The surface covered by the binder was a stretch of β-strands on an integron gene cassette protein from Thermomonosporaceae, together with the neighbouring loops and part of a helix. The binder was a 71-residue minibinder with three helices. Every structure and outcome here was predicted, and none came from a binding measurement.

Target sequence: MSVPEHEAPAVESYVRLRSLEMHLRAHGFATQMVAGSLVVRNMTARSLCGSAGVAGDVISCRPHEDDEGRYWFFTSWQQPIAESDRITDALVMIKGYLGAPA

Starting binder: MDARERRNFERAKELYKTSPRWRREMLGFVANVRLIVRTAKENGDDPDIIAFAEHFLGEHEEVVREAEAEA

Here is the predicted structure of the unmutated complex.
């Protein structure tokens, strides 16, 4: 039973991150859920330009205070990516800053 | 450190010092990344994942350290 004892906030975040994970993997990203966050790496765009050493991110999911508490995905620097129901928008944004895997 | 990384670093420090919401979220996230590093090591995960997480943790901890020293 992978769920749901703790509560609704943690479960809501987990479910949304698992959905994002499935789509990211379908687009070639390496992913791993760790401690309630989603580690995402683009294994084909590693260290290509002046941003040496960063070809990934750790994405979290939580209510966005400025959007009526709707769940959003956030970068490791706590910048909003997209509202969690907008998976395609999230993919476009993530590909934009991590690069698209080959 | 390239110019984009420097801008992100300085922006993160400024937000840490001026936004209580951002500071709370950043501190919570740093604690979470520490757990991620420990968990990945315990699971025997790919060394590249562990190295990525450790580098990532160090960058974020440096922002917190500098912002607190400047506050």
């Amino acid at each position: 039973m992978s769920v749901p004892e703790h509560e609704a906030p943690a479960v809501e975040s987990y479910v949304r991150l698992r959905s994002l994970e499935m789509h990211l993997r379908a687009h070639g990203f390496a992913t791993q859920m760790v401690a309630g966050s989603l580690v995402v790496r683009n294994m084909t765009a590693r260290s290509l330009c002046g941003s040496a050493g960063v070809a990934g991110d750790v994405i979290s999911c939580r209510p966005h205070e400025d959007d009526e508490g709707r769940y959003w995905f956030f970068t490791s620097w706590q910048q909003p990516i997209a509202e969690s129901d907008r998976i395609t928008d999230a993919l476009v944004m993530i590909k934009g800053y991590l690069g698209a895997p080959a | 450190m390239d110019a984009r990384e420097r801008r992100n670093f300085e922006r993160a420090k400024e937000l840490y010092k001026t936004s209580p919401r951002w500071r709370r979220e950043m501190l919570g996230f740093v604690a979470n990344v520490r757990l991620i590093v420990r968990t990945a090591k315990e699971n025997g995960d790919d060394p590249d994942i562990i190295a990525f997480a450790e580098h990532f943790l160090g960058e974020h901890e440096e922002v917190v350290r500098e912002a607190e020293a400047e506050a």

Each variant was built on the reference, meaning the best design so far, and compared with it. The first reference was the starting binder, which could not be placed reliably on the target.

Variant 1 carried R11Q in helix 1, E25L in helix 2 and D48E in helix 3, at positions whose original contacts were unknown. Predicted affinity decreased, and the edits were dropped. Two charged side chains had become neutral and an acidic one had grown longer, but this binder also lacked a dependable placement, so no contact could explain the result.

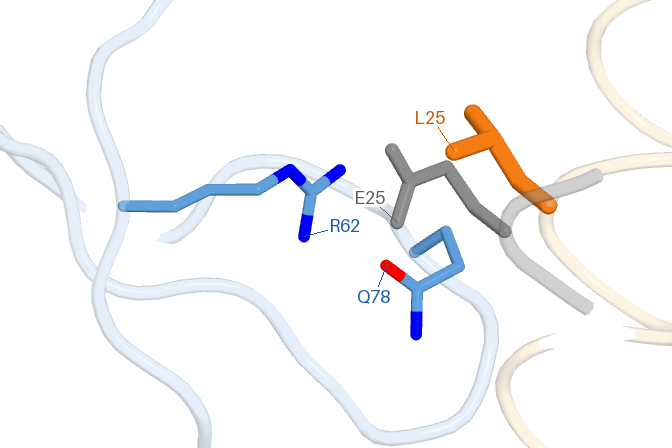
Binder edit E25L near target R62 and Q78, with the old side chain in gray, the new one in orange and target residues in blue. These views use one predicted model apiece and draw its polar contacts as dashes; a bond that most other predictions lack is treated as absent in the text.

Variant 2 combined R4M, L35K and I49R, one per helix, again with no known partners for the old residues. It came out behind in the prediction. Its position on the target remained uncertain, and whether exchanging two aliphatic side chains for positive charges had done the harm could not be judged.

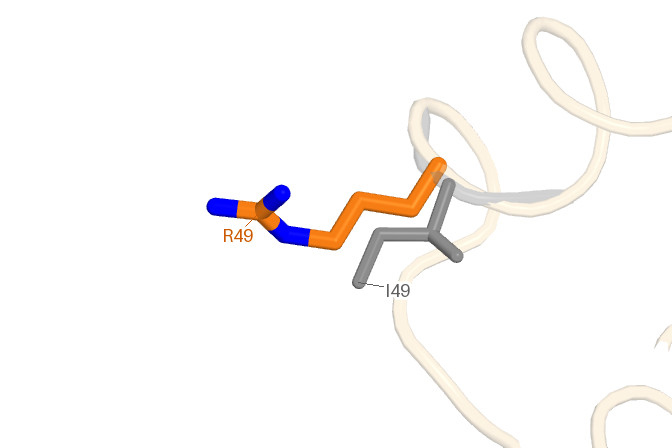
Binder edit I49R, with the old binder laid onto the new pose and no target residue near enough to draw.

Variant 3 introduced R11H and A12W in helix 1 and I36M in helix 2 of the same unplaced reference. Predicted affinity decreased. The largest chemical change was from a methyl group to an indole at position 12, but no trustworthy interface emerged to show its effect.

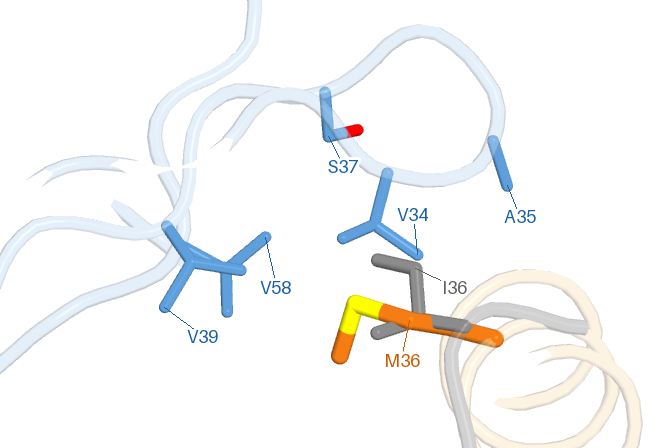
Binder edit I36M among target V34, A35, S37, V39 and V58.

Variant 4 made E5D in helix 1 and I49L and F56L in helix 3, where the old contacts were likewise undefined. Predicted affinity increased greatly, and this variant became the reference. The binder now had a defined placement: its L49 lay against target Q32, V39 and R41, and its L56 against target V58 and S76. Binder D5 had no lasting partner. The leucines probably fitted the valine-rich strands better than a β-branched isoleucine and a bulky phenylalanine, although this variant did not separate the three edits.

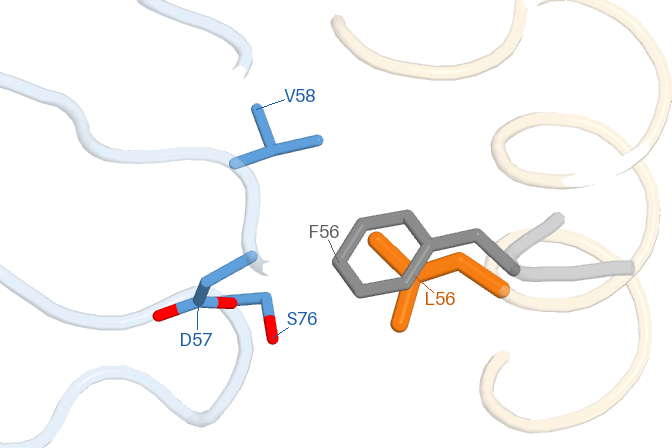
Binder edit F56L beside target D57, V58 and S76.

Variant 5 carried E25R, L49V and F52M. Binder E25 had formed a salt bridge with target R62, L49 had covered target Q32, V39 and R41, and F52 in helix 3 had rested on target V39, G56 and D57. The variant came out behind in the prediction. The new arginine paired with target E65 but brought a like charge close to R62, the shorter valine lost Q32, and the methionine kept the ring's partners while adding R41. Repulsion and thinner packing were both plausible costs.

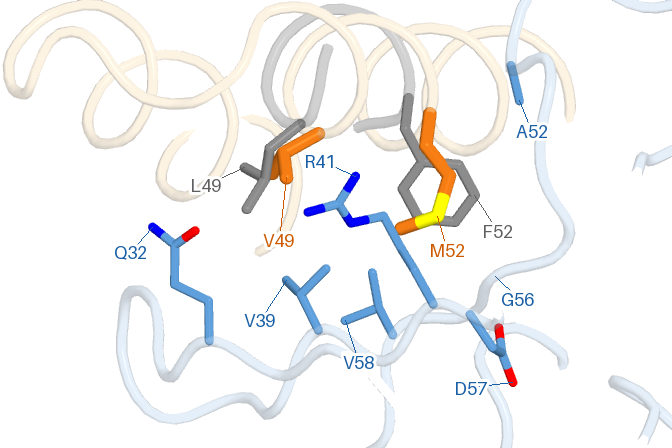
Binder edits F52M and L49V with target Q32, V39, R41, A52, G56, D57 and V58.

Variant 6 paired W22I in helix 2 with D48T. Binder W22 had only grazed target W77 and Q78, as D48 had target R41. Predicted affinity decreased sharply. The isoleucine brushed only Q78, while the threonine hydrogen-bonded to R41. Binder F52 also reached R41, but binder D45 lost its hydrogen bond to target Q32. These mixed changes did not explain so large a drop.

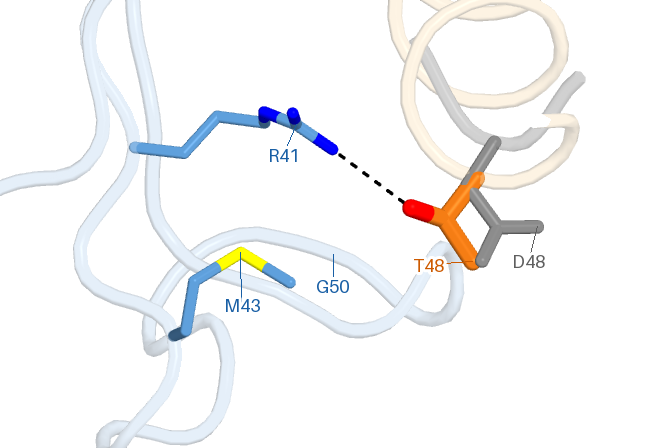
Binder edit D48T near target R41, M43 and G50.

Variant 7 made R24S, D46T and L49N. Binder R24 in helix 2 had no regular partner, loop residue D46 had formed a salt bridge with target R41, and L49 had lain across target Q32, V39 and R41. The prediction put this variant far behind. Neither the serine nor the threonine held a contact, and the asparagine hydrogen-bonded to R41 but left Q32 and V39. Losing an ion pair along with nonpolar packing probably outweighed the new bond.

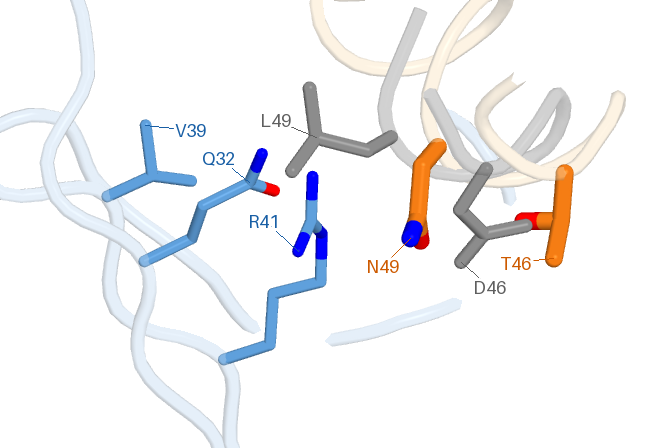
Binder edits L49N and D46T with target Q32, V39 and R41.

Variant 8 combined N32T in helix 2, D45T in the following loop, and F52Y. Binder N32 and D45 had hydrogen-bonded to target S37 and Q32 respectively, and F52 had covered target V39, G56 and D57. A large decrease in predicted affinity followed. Both threonines made only glancing contacts, whereas the tyrosine kept the packing, added target R41 and bonded to the backbone of G56 and D57. The lost polar contacts may have mattered more than the gains.

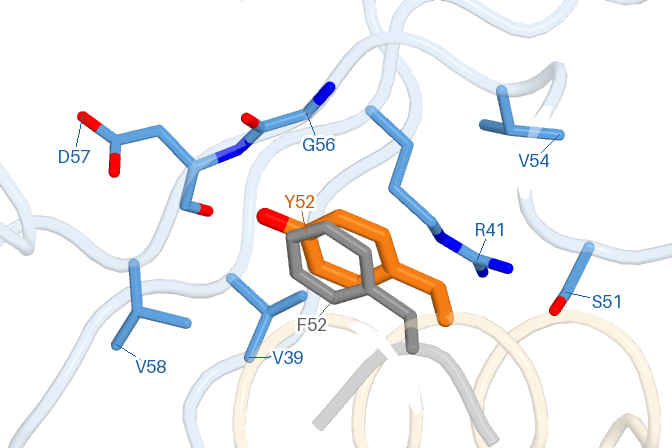
Binder edit F52Y among target residues including V39, R41, G56 and D57.

Variant 9 carried T39W, F52W and H60L. Binder T39 in helix 2 had touched target V34, F52 had sat on target V39, G56 and D57, and H60 in helix 3 had leaned on target S76 and W77 while bonding to the S76 backbone. It came out far behind in the prediction and could no longer be placed with confidence. Two added indoles might have crowded the interface, and leucine could not supply the histidine's hydrogen bond.

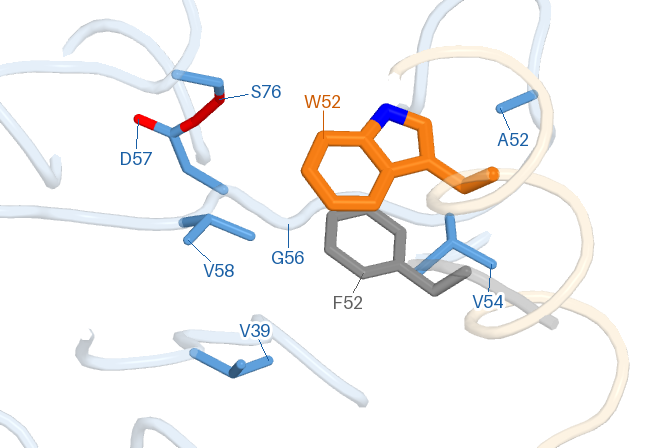
Binder edit F52W with target V39, A52, V54, G56, D57, V58 and S76.

Variant 10 made R24K, T39Y and V63L. Binder R24 had been free of steady contacts, T39 had met target V34, and V63 in helix 3 had met target W77. Predicted affinity was essentially unchanged, so the reference stayed. The lysine remained free, the tyrosine covered target V34 and A35, and the leucine kept W77. Position 39 evidently had room for a ring, at least alongside these edits.

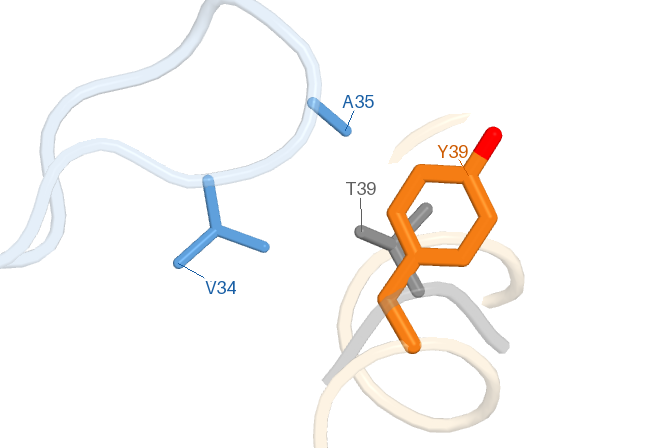
Binder edit T39Y beside target V34 and A35.

Variant 11 combined L35G, D45E and F52R. Binder L35 had rested on target A35, D45 had bonded to target Q32, and F52 had covered target V39, G56 and D57. Predicted affinity decreased steeply, and the binding position became uncertain. Glycine may have weakened helix 2, and a charged arginine was probably a poor substitute for a ring lying against valine.

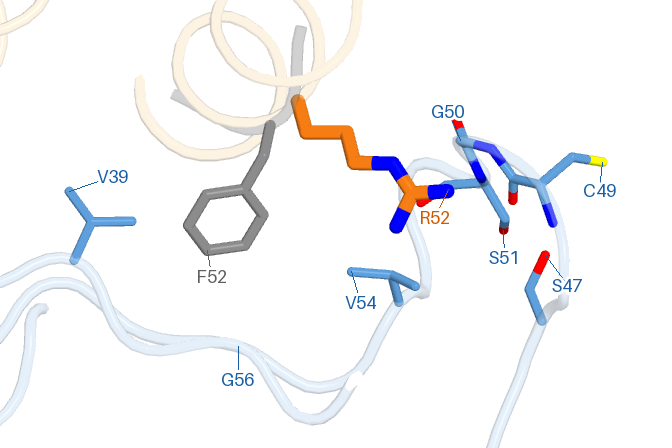
Binder edit F52R, with the variant laid onto the earlier design's pose, near target residues including V39, S51, V54 and G56.

Variant 12 paired D45I with V63W, replacing residues that had contacted target Q32 and W77 respectively. It fell far behind in the prediction. The isoleucine found no partner. The tryptophan still met W77, but binder A12 and E59 lost contact with that target ring while binder F9 gained it, suggesting that the added bulk had rearranged the packing there.

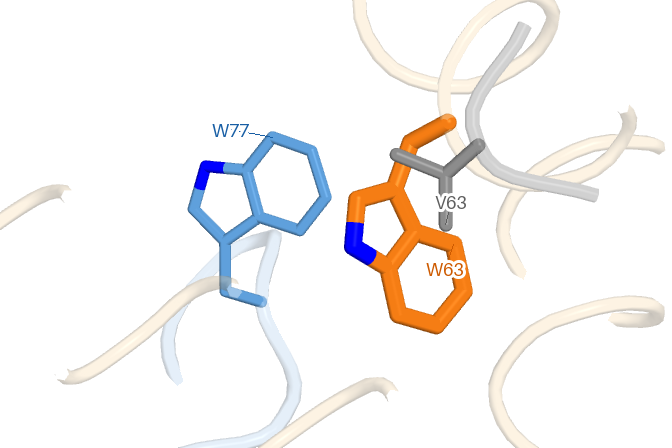
Binder edit V63W beside target W77.

Variant 13 carried only W22Y, at the helix 2 position that had lightly brushed target W77 and Q78. It came out far ahead in the prediction and became the reference. The tyrosine settled against both residues and hydrogen-bonded to the W77 backbone, and binder R11 gained contact with target Q79. A smaller ring tipped with a hydroxyl apparently suited this loop. The bond from binder D45 to target Q32 disappeared, so its loss alone was unlikely to explain earlier decreases.

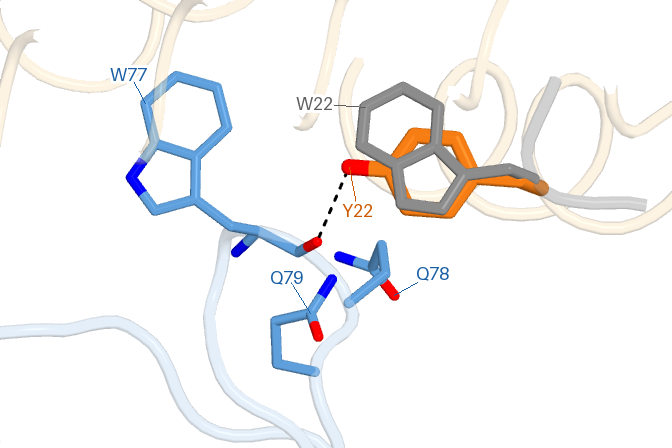
Binder edit W22Y with target W77, Q78 and Q79.

Variant 14 made the single edit L56F, where the leucine had touched target V58 and S76. Predicted affinity decreased greatly, and leucine was retained. The ring kept both partners and added target G56 and D57, yet binder R11 lost target Q79, binder E59 lost target W77, and the salt bridge from binder D46 to target R41 broke. Phenylalanine probably took up too much room and shifted the binder, which supported a role for F56L in variant 4.

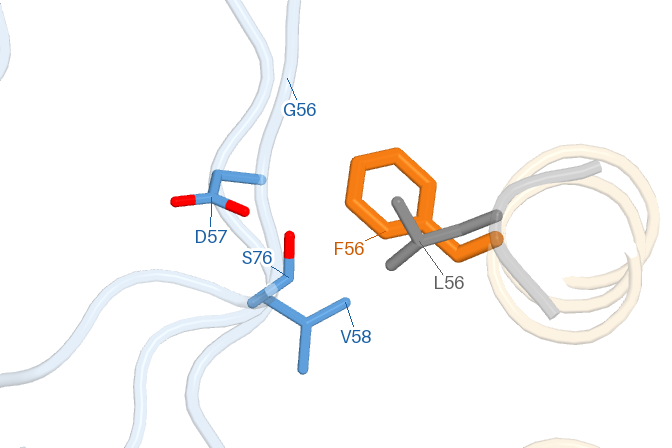
Binder edit L56F against target G56, D57, V58 and S76.

Variant 15 combined R11H, R21Y and T39M. Binder R11 had touched target Q79, R21 in helix 2 had formed salt bridges with target E65 and D66, and T39 had met target V34. The prediction placed it far behind. The histidine scarcely reached Q79, the tyrosine lay on E65 without any charge pairing, and the methionine moved to target A35. Removing the positive charge beside the acidic loop was a likely cost, though it was not isolated.

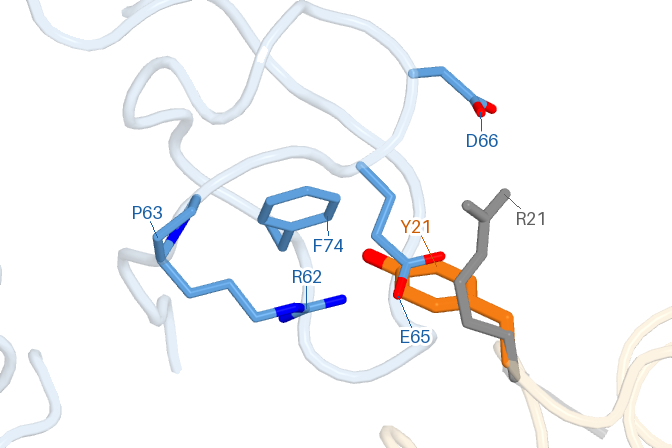
Binder edit R21Y near target R62, P63, E65, D66 and F74.

Variant 16 paired F29A in helix 2 with E59I in helix 3. Binder F29 had contacted target V58, S76 and Q78, and E59 had lain against target W77. Predicted affinity increased, and both edits passed into the reference. The alanine kept only Q78, and the isoleucine stayed on W77. Binder R4 and N8 now reached target Y97, although some packing was lost elsewhere, including that of binder Y22 on W77. Less bulk may have let the helices resettle, or isoleucine may have offered the indole a better nonpolar partner; neither edit could be credited alone.

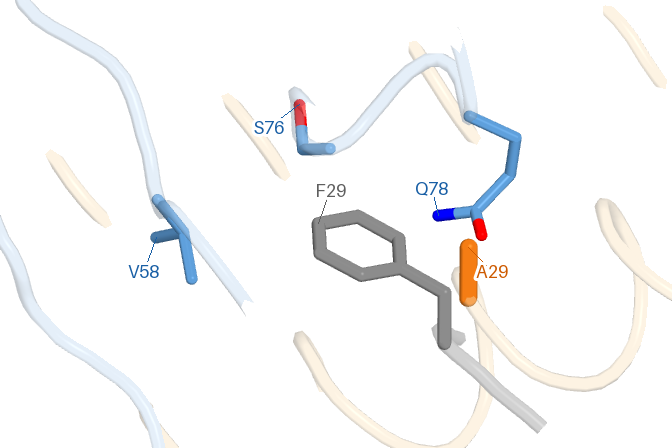
Binder edit F29A with target V58, S76 and Q78.

Variant 17 carried L35Y, T39K and H60V. Binder L35 and T39 had touched target A35 and V34 respectively, while H60 had hydrogen-bonded to target S76 and nestled against S76 and W77. There was a large decrease in predicted affinity. The tyrosine kept A35 and added target H6, but the lysine only skimmed V34 and A35, and the valine hardly reached S76. As in variant 9, losing the histidine's hydrogen bonding was a plausible contributor.

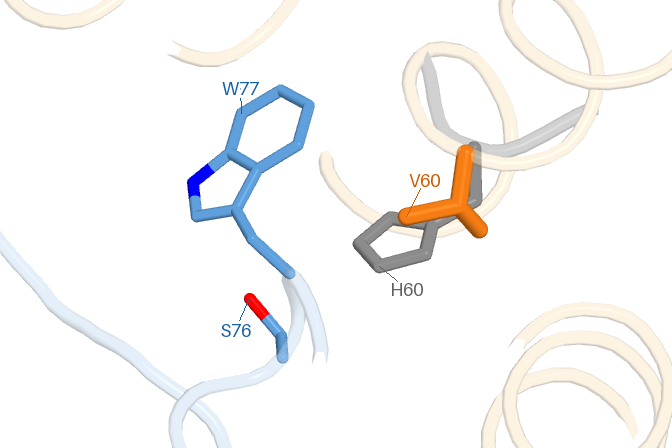
Binder edit H60V beside target S76 and W77.

Variant 18 made E25D and L35V. Binder E25 had paired with target R62 and touched target Q78, and L35 had rested on target A35. It came out about level in the prediction, and the edits were not kept. The aspartate preserved both contacts but sat near the like-charged target E65, which gained a salt bridge from binder R24. The valine only grazed A35. Shorter side chains of the same character seemed to be tolerated.

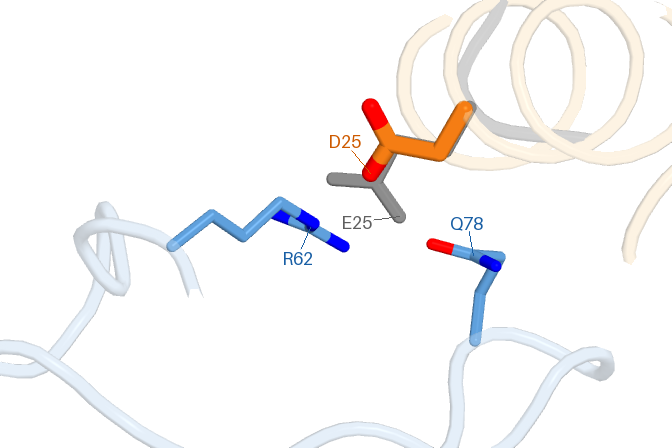
Binder edit E25D with target R62 and Q78.

The best design overall was variant 16, which carried E5D, W22Y, F29A, I49L, F56L and E59I. It came out far ahead of the start in the prediction, with a confidently modelled interface.

Final binder: MDARDRRNFERAKELYKTSPRYRREMLGAVANVRLIVRTAKENGDDPDLIAFAEHLLGIHEEVVREAEAEA

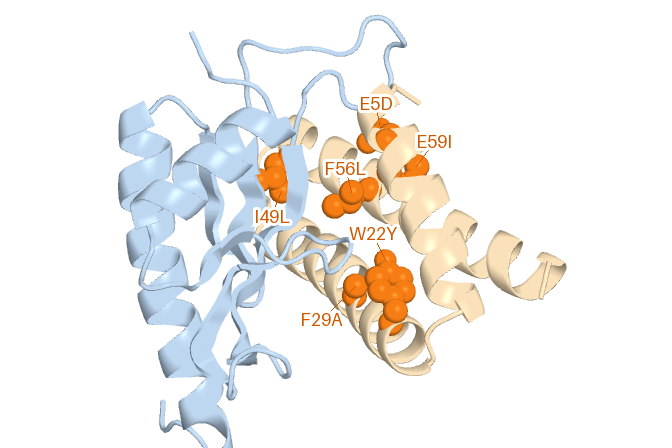
The whole final complex, with the target in pale blue, the binder in pale orange and side chains that differ from the start as orange spheres.

On the target's strands, the predictions favored nonpolar side chains of closely matched size: binder L49 and F52 over target V39, and binder L56 on target V58. At the loop around target W77, they favored rings able to hydrogen-bond to the backbone, binder Y22 and H60, accompanied by the small or aliphatic A29, I59 and V63. Complementary charges completed the interface, with binder R21 facing target E65 and D66, an acid at binder position 25 facing target R62, and binder D46 facing target R41. Binder N32 added a hydrogen bond to target S37, and binder R4 and N8 bonded to target Y97.

Only the preferences for tyrosine over tryptophan at binder position 22 and leucine over phenylalanine at 56 rested on single edits. The combined edits suggested, less firmly, avoiding removal or reversal of the paired charges, a shorter or polar residue at 49, replacement of F52 or H60, and tryptophan at 63. Overall, the predictions favored side chains that fitted their own patch of the target over larger ones that simply touched more of it.